Client: The target is a Burkholderiaceae protein called "protein required for attachment to host cells", or possibly one domain of it.

Target sequence: MVEVTWLVVADGGRARVFRMPGLTLDLQEVEVLVNDEYTGTVLTEKDREKFAKRVATYLDEGRLHQLYNRLRLAMESKFLGMVRSNLSEEARRMIFEQISEDLLPLSTQEIQARLRK

Starting minibinder: MSERLRAILRAYARGLKAARNDREAQDTYFGLLGAVKQYRDETGDEENADDVFDAIHDLVQELADQGLTTNQIVKYVADLLERLAG

Consultant: All structures and binding changes here are computer predictions, not laboratory measurements.

Client: The first step is I56L, in the binder's helix 3, where Ile56 has no lasting contact with the target. What happens?

Consultant: It is predicted to stabilize the complex, and this variant becomes the current lead. Leu56 also stays off the target, but neighboring His57 gains a hydrogen bond to the backbone of target Arg116, so the benefit may be indirect.

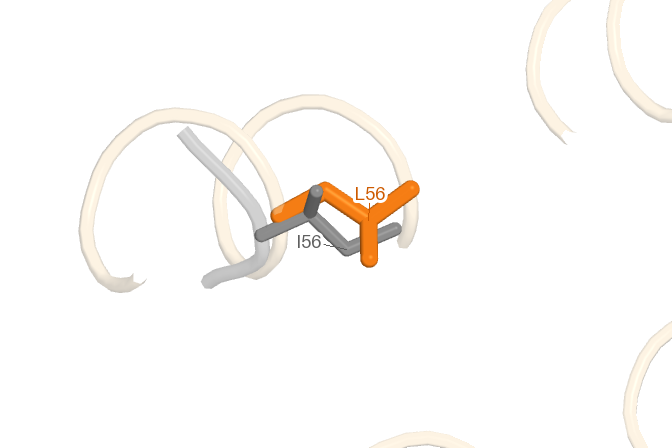
I56L, with the old side chain gray and the new one orange; target residues, blue in close-ups, are too distant to appear. Throughout, dashed lines are the polar contacts of just the one model drawn; only those that persist from model to model count as bonds in the text.

Client: What about T70Y? In helix 4, Thr70 rests against target Leu23.

Consultant: The modelled interaction gets much weaker, with no reliable placement of the binder. The larger ring may be hard to accommodate in this design.

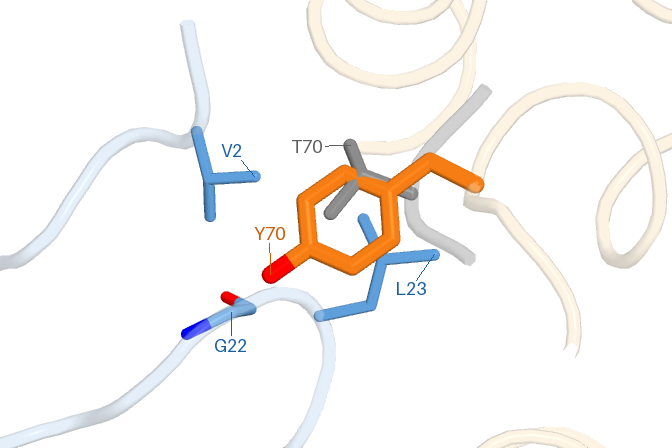
T70Y beside target Val2, Gly22 and Leu23.

Client: Q61Y replaces a helix 3 glutamine that touches target Thr24 and hydrogen-bonds to target Asp26.

Consultant: That is predicted to destabilize the complex severely. No dependable arrangement emerges, though a rigid ring plausibly cannot reproduce the flexible amide's contacts.

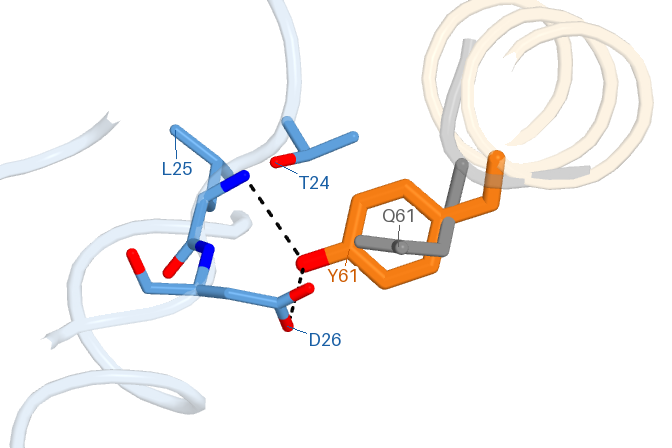
Q61Y near target Thr24, Leu25 and Asp26.

Client: Next come Y29M, Q61H and I73V together. Tyr29 in helix 2 and Ile73 in helix 4 both meet target Leu23, while Gln61 meets target Thr24 and Asp26.

Consultant: This variant is predicted to bind far more weakly, and its docking is uncertain. Reduced hydrophobic cover for target Leu23 could contribute, but no single change can be blamed.

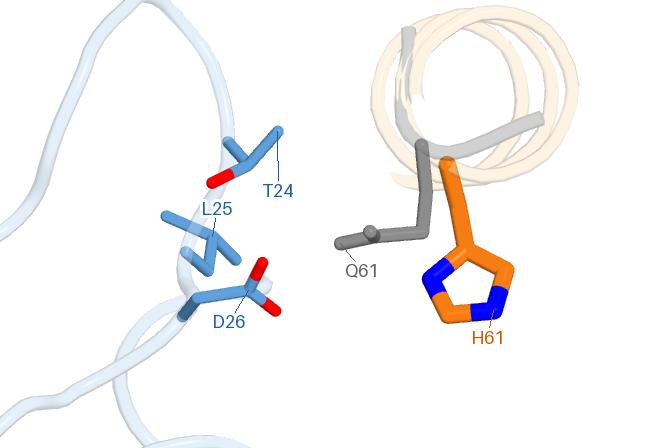
Q61H superimposed on the earlier pose, with target Thr24, Leu25 and Asp26.

Client: And L33K, R40K and A64M? In helix 2, Leu33 lies against target Phe96 and Arg40 grazes target Lys117. Ala64 in helix 3 just reaches target Thr24.

Consultant: Together they greatly weaken the modelled interaction, leaving no trustworthy geometry. Putting a charge against target Phe96 is one possible cost, although the three effects cannot be separated.

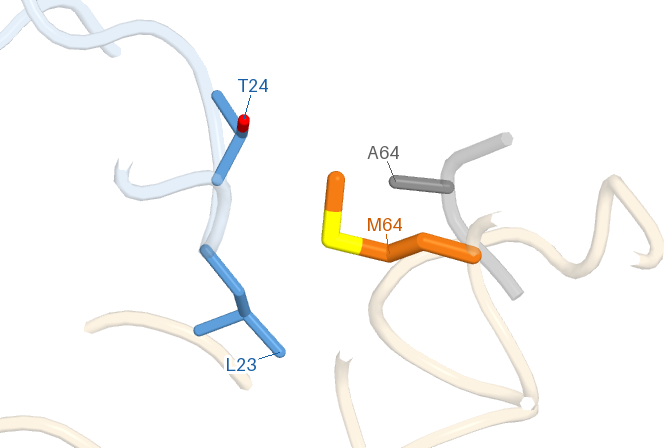
A64M beside target Leu23 and Thr24.

Client: Y29N changes only the binder's Tyr29, which leans on target Leu23.

Consultant: Predicted binding is much weaker, and the binder finds no convincing position. A short, polar asparagine probably cannot cover a leucine as the aromatic ring does.

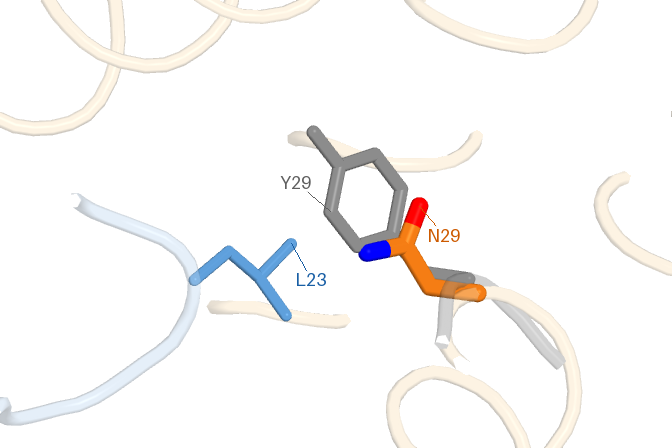
Y29N overlaid on the earlier pose, with target Leu23.

Client: How does R23N fare? The binder's Arg23, in helix 2, contacts target Glu3.

Consultant: The modelled interaction is essentially unchanged, so the change is not kept. Asn23 touches target Met1 instead, perhaps trading one peripheral contact for another.

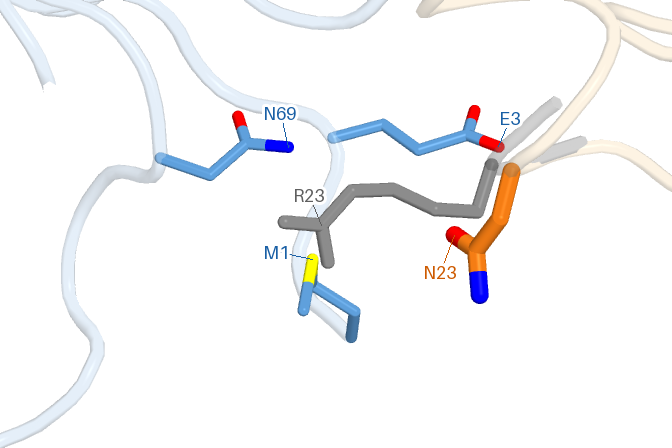
R23N with target Met1, Glu3 and Asn69.

Client: D58L replaces the helix 3 aspartate that forms a salt bridge with target Arg116.

Consultant: It is predicted to destabilize the complex substantially. Leu58 makes no persistent contact, and binder Ile73 loses target Leu23. The likely cost is the missing charge pair, which leucine cannot supply.

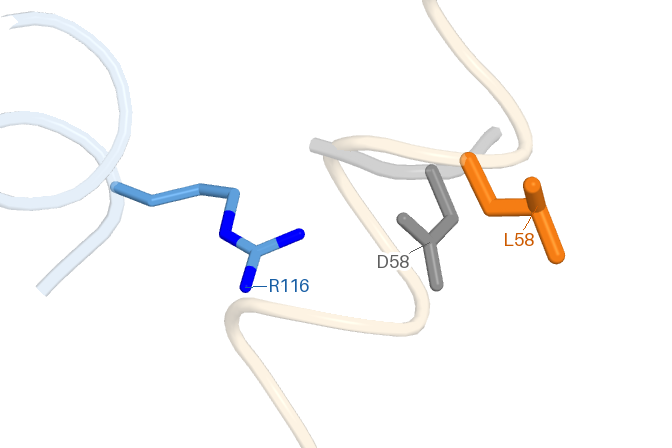
D58L near target Arg116.

Client: What of Q26D, K37R and I73Q? In helix 2, Gln26 touches target Glu3 and Leu23 and hydrogen-bonds to target Asn69, while Lys37 pairs with target Glu97 near target Arg72. Ile73 contacts target Leu23.

Consultant: The modelled interaction gets far weaker. Asp26 gains a salt bridge to target Arg70 but presses against the negative target Glu3. Arg37, still near target Arg72, trades target Glu97 for packing and a backbone hydrogen bond at target Lys117. Gln73 hardly reaches target Leu23. Any of these shifts could contribute.

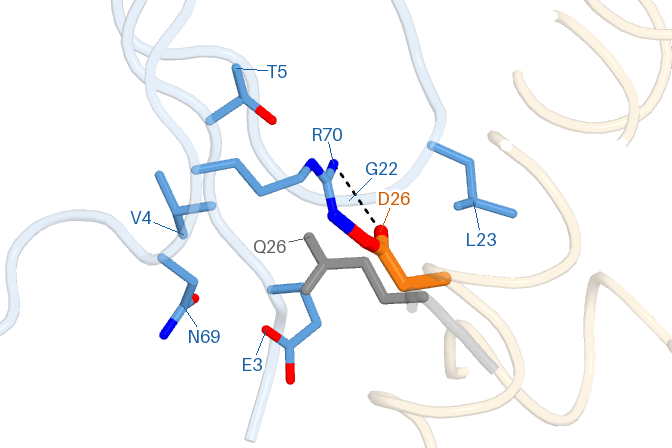
Q26D among target residues including Glu3, Leu23, Asn69 and Arg70.

Client: R40P alters the helix 2 arginine that brushes target Lys117.

Consultant: This design is predicted to bind much more weakly. Pro40 has no stable target contact, binder Phe30 loses target Leu23, and binder Phe53 loses target Lys117. Proline lacks the backbone hydrogen that helices use for bonding, so distortion may explain these distant losses.

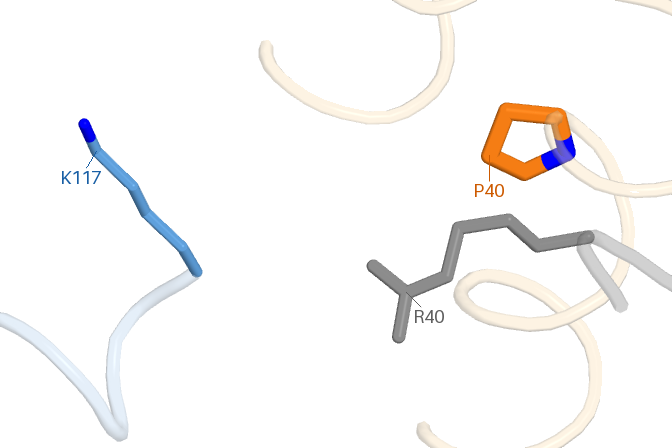
R40P near target Lys117.

Client: And K37N alone? Binder Lys37 has that salt bridge to target Glu97, but also sits near the positive target Arg72.

Consultant: A large destabilization is predicted, with no well-defined complex. The salt bridge seems to be worth more than any relief from repulsion.

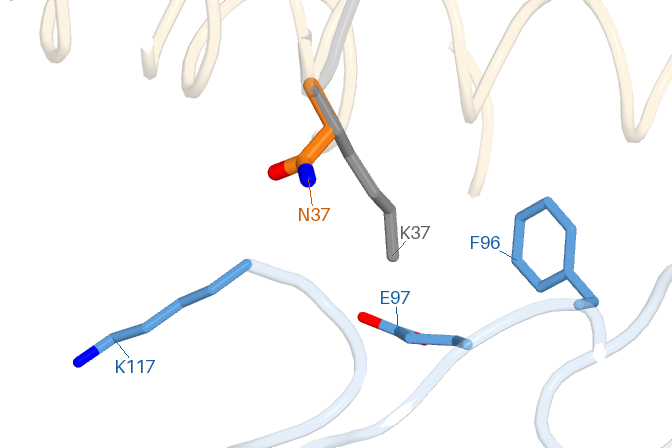
K37N placed on the earlier pose, with target Phe96, Glu97 and Lys117.

Client: The next step combines D22Y, F30W and K37S in helix 2. Asp22 skims target Glu3, Phe30 nestles against target Leu23, Arg70 and Phe96, and Lys37 pairs with target Glu97.

Consultant: The modelled interaction weakens sharply. Tyr22 meets target Met1 and Glu3 and hydrogen-bonds to target Asn69, while binder Gln26 swaps target Glu3 for Arg70. Trp30 keeps target Arg70 and Phe96, but both it and binder Ile73 lack contact with target Leu23. Ser37 only grazes target Lys117. The lost packing and salt bridge probably outweigh the gains.

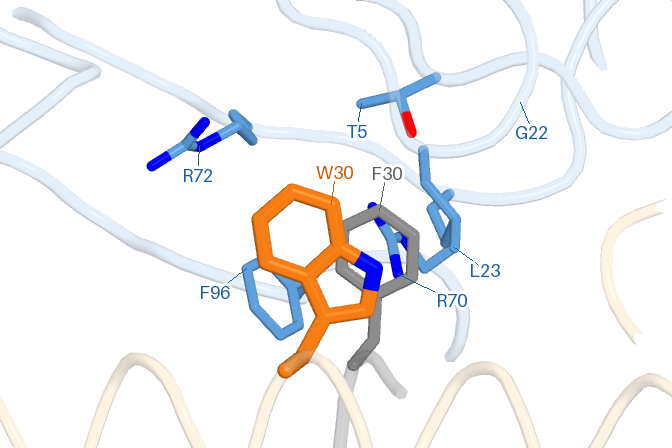
F30W among target residues including Leu23, Arg70, Arg72 and Phe96.

Client: What does H57E do? In helix 3, His57 lies against target Leu25 and Arg116 and hydrogen-bonds to that arginine's backbone.

Consultant: It is predicted to bind far more weakly, with no credible docking. A negative charge might seem suited to an arginine, but the ring's packing and hydrogen bond may matter more.

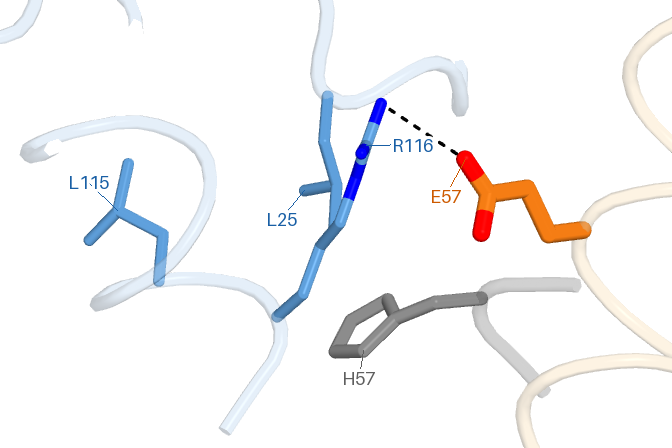
H57E beside target Leu25, Leu115 and Arg116.

Client: K37L puts a hydrophobic residue in place of the lysine paired with target Glu97.

Consultant: It is predicted to destabilize the complex greatly, and the binder's placement is unresolved. Polar asparagine and nonpolar leucine fare alike, which suggests that lysine's charge and reach are what count.

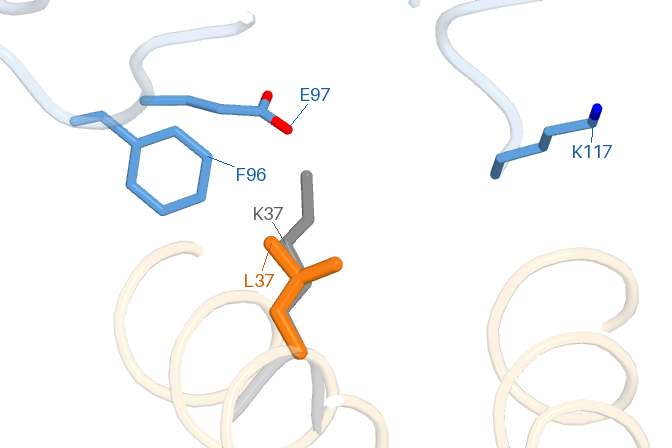
K37L mapped onto the earlier pose, with target Phe96, Glu97 and Lys117.

Client: How about Y29A, H57L and Q61N? Tyr29 covers target Leu23, His57 meets target Leu25 and Arg116, and Gln61 reaches target Thr24 and Asp26.

Consultant: The modelled interaction becomes much weaker, and new contacts cannot be read reliably. Removing two rings and shortening an amide may strip away several contacts at once.

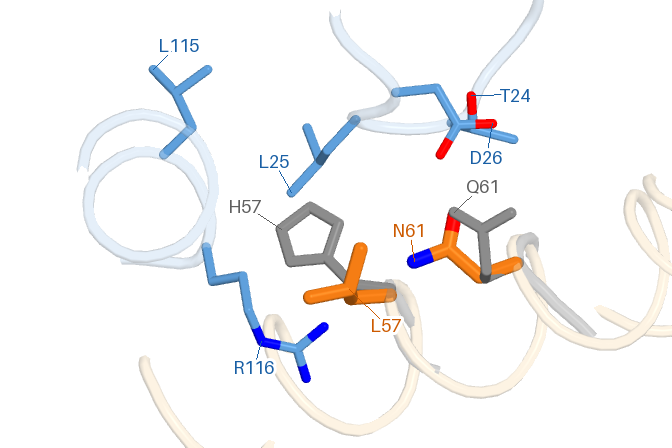
Q61N and H57L overlaid on the earlier pose, with target Thr24, Leu25, Asp26, Leu115 and Arg116.

Client: And Y29F, V60I and Q61N? Tyr29 touches target Leu23, Val60 in helix 3 touches target Leu23 and Thr24, and Gln61 contacts target Thr24 and Asp26.

Consultant: Conservative as these changes are, the variant is predicted to bind much more weakly and has no clear pose. This patch may demand a precise fit, though the responsible change is unknown.

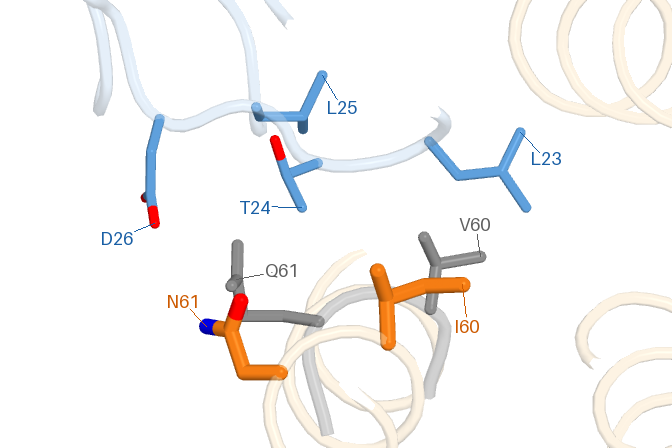
V60I and Q61N with target Leu23, Thr24, Leu25 and Asp26.

Client: Q26A trims the glutamine that touches target Glu3 and Leu23 and hydrogen-bonds to target Asn69.

Consultant: The design is predicted to bind more tightly, so Q26A joins I56L in the current lead. Ala26 keeps only target Glu3. Binder Arg23 gains a backbone hydrogen bond with that glutamate, while binder Ile73 loses target Leu23. A small, helix-favoring residue may let this end of helix 2 settle better.

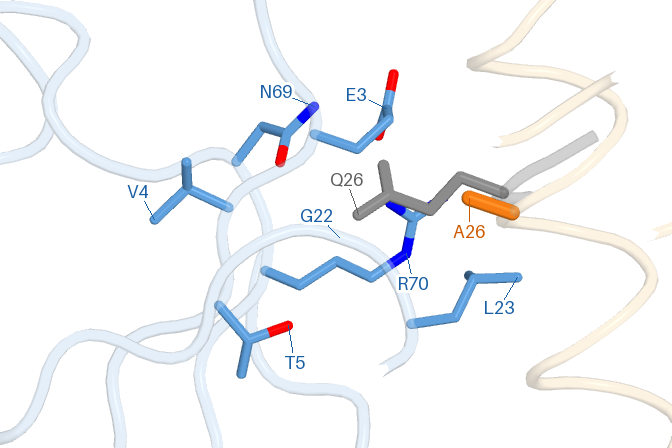
Q26A among target residues including Glu3, Leu23, Asn69 and Arg70.

Client: What does T70Y do on this lead, where Thr70 still contacts target Leu23?

Consultant: The modelled interaction again gets far weaker. Tyr70 lies against target Glu3, Gly22 and Leu23 and hydrogen-bonds to the backbones of the first two. Binder Arg23 loses its new hydrogen bond, and binder Lys37 is no longer near target Arg72. These contacts do not readily explain so large a drop.

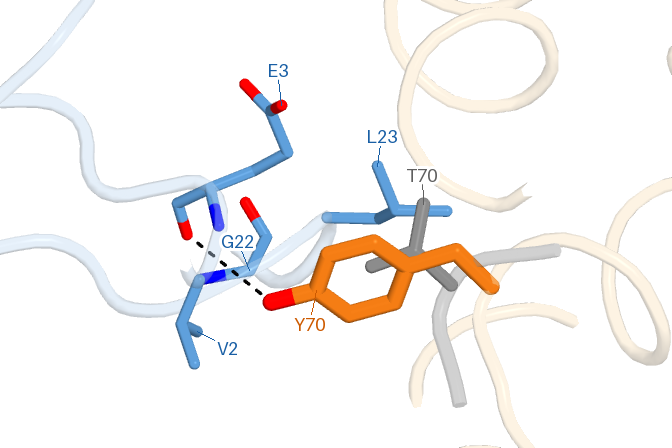
T70Y with target Val2, Glu3, Gly22 and Leu23.

Client: What about A7S, F53L and T70Y together? Ala7 in helix 1 has no regular target contact, Phe53 in helix 3 rests on target Lys117, and Thr70 meets target Leu23.

Consultant: The combination is predicted to stabilize the complex and becomes the current lead. Ser7 stays off the target, Leu53 lightly touches target Arg116 and Lys117, and Tyr70 covers target Glu3, Gly22 and Leu23. Binder Asp54 gains a backbone hydrogen bond with target Arg116. Binder Arg23 loses its bond to target Glu3, which now lies near the like-charged binder Asp27. Since T70Y alone is unfavorable, A7S, F53L or both apparently alter how it is accommodated.

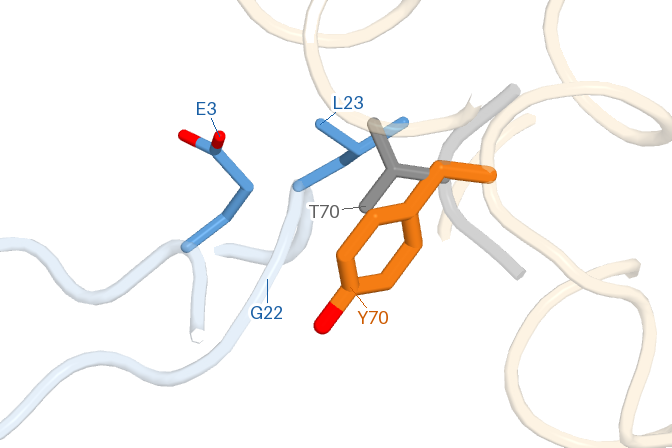
T70Y beside target Glu3, Gly22 and Leu23.

Client: Which design is best overall?

Consultant: That one, carrying A7S, Q26A, F53L, I56L and T70Y. It is predicted to bind far more tightly than the starting design, and its interface is modelled with confidence.

Final sequence: MSERLRSILRAYARGLKAARNDREAADTYFGLLGAVKQYRDETGDEENADDVLDALHDLVQELADQGLTYNQIVKYVADLLERLAG

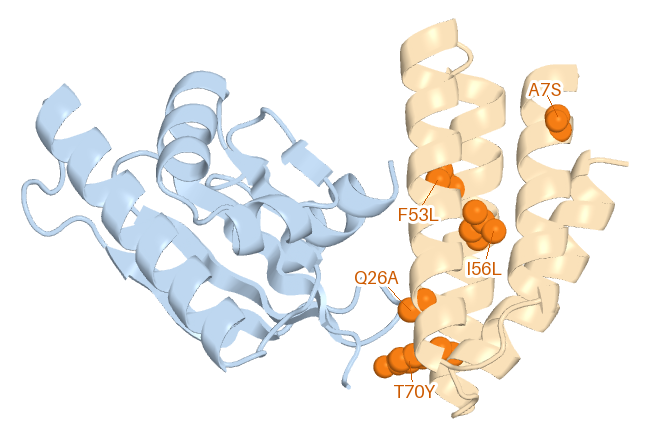
The final complex, with the target pale blue, the binder pale orange and side chains that differ from the start as orange spheres.

Client: So what does this target want from a binder?

Consultant: The predictions favor a hydrophobic center with charged partners around it. Binder Tyr29, Phe30, Val60 and Ile73 gather around target Leu23, while binder Phe30 and Leu33 cover target Phe96. Salt bridges join binder Asp27 to target Arg70, binder Lys37 to target Glu97, and binder Asp54 and Asp58 to target Arg116. Histidine at binder position 57 supplies both packing and a hydrogen bond, and glutamine at 61 fits against target Thr24. Single changes most directly support keeping binder Tyr29, Lys37, His57, Asp58 and Gln61.

The predictions also favor a small alanine at binder position 26 and leucine at 56, but accept tyrosine at 70 only alongside A7S and F53L. They argue against thinning the cover on target Leu23 with polar residues, removing the binder's charges at 37 or 58, and putting proline into helix 2. Extra contacts alone do not ensure tighter predicted binding, so each change needs judging in the design that carries it.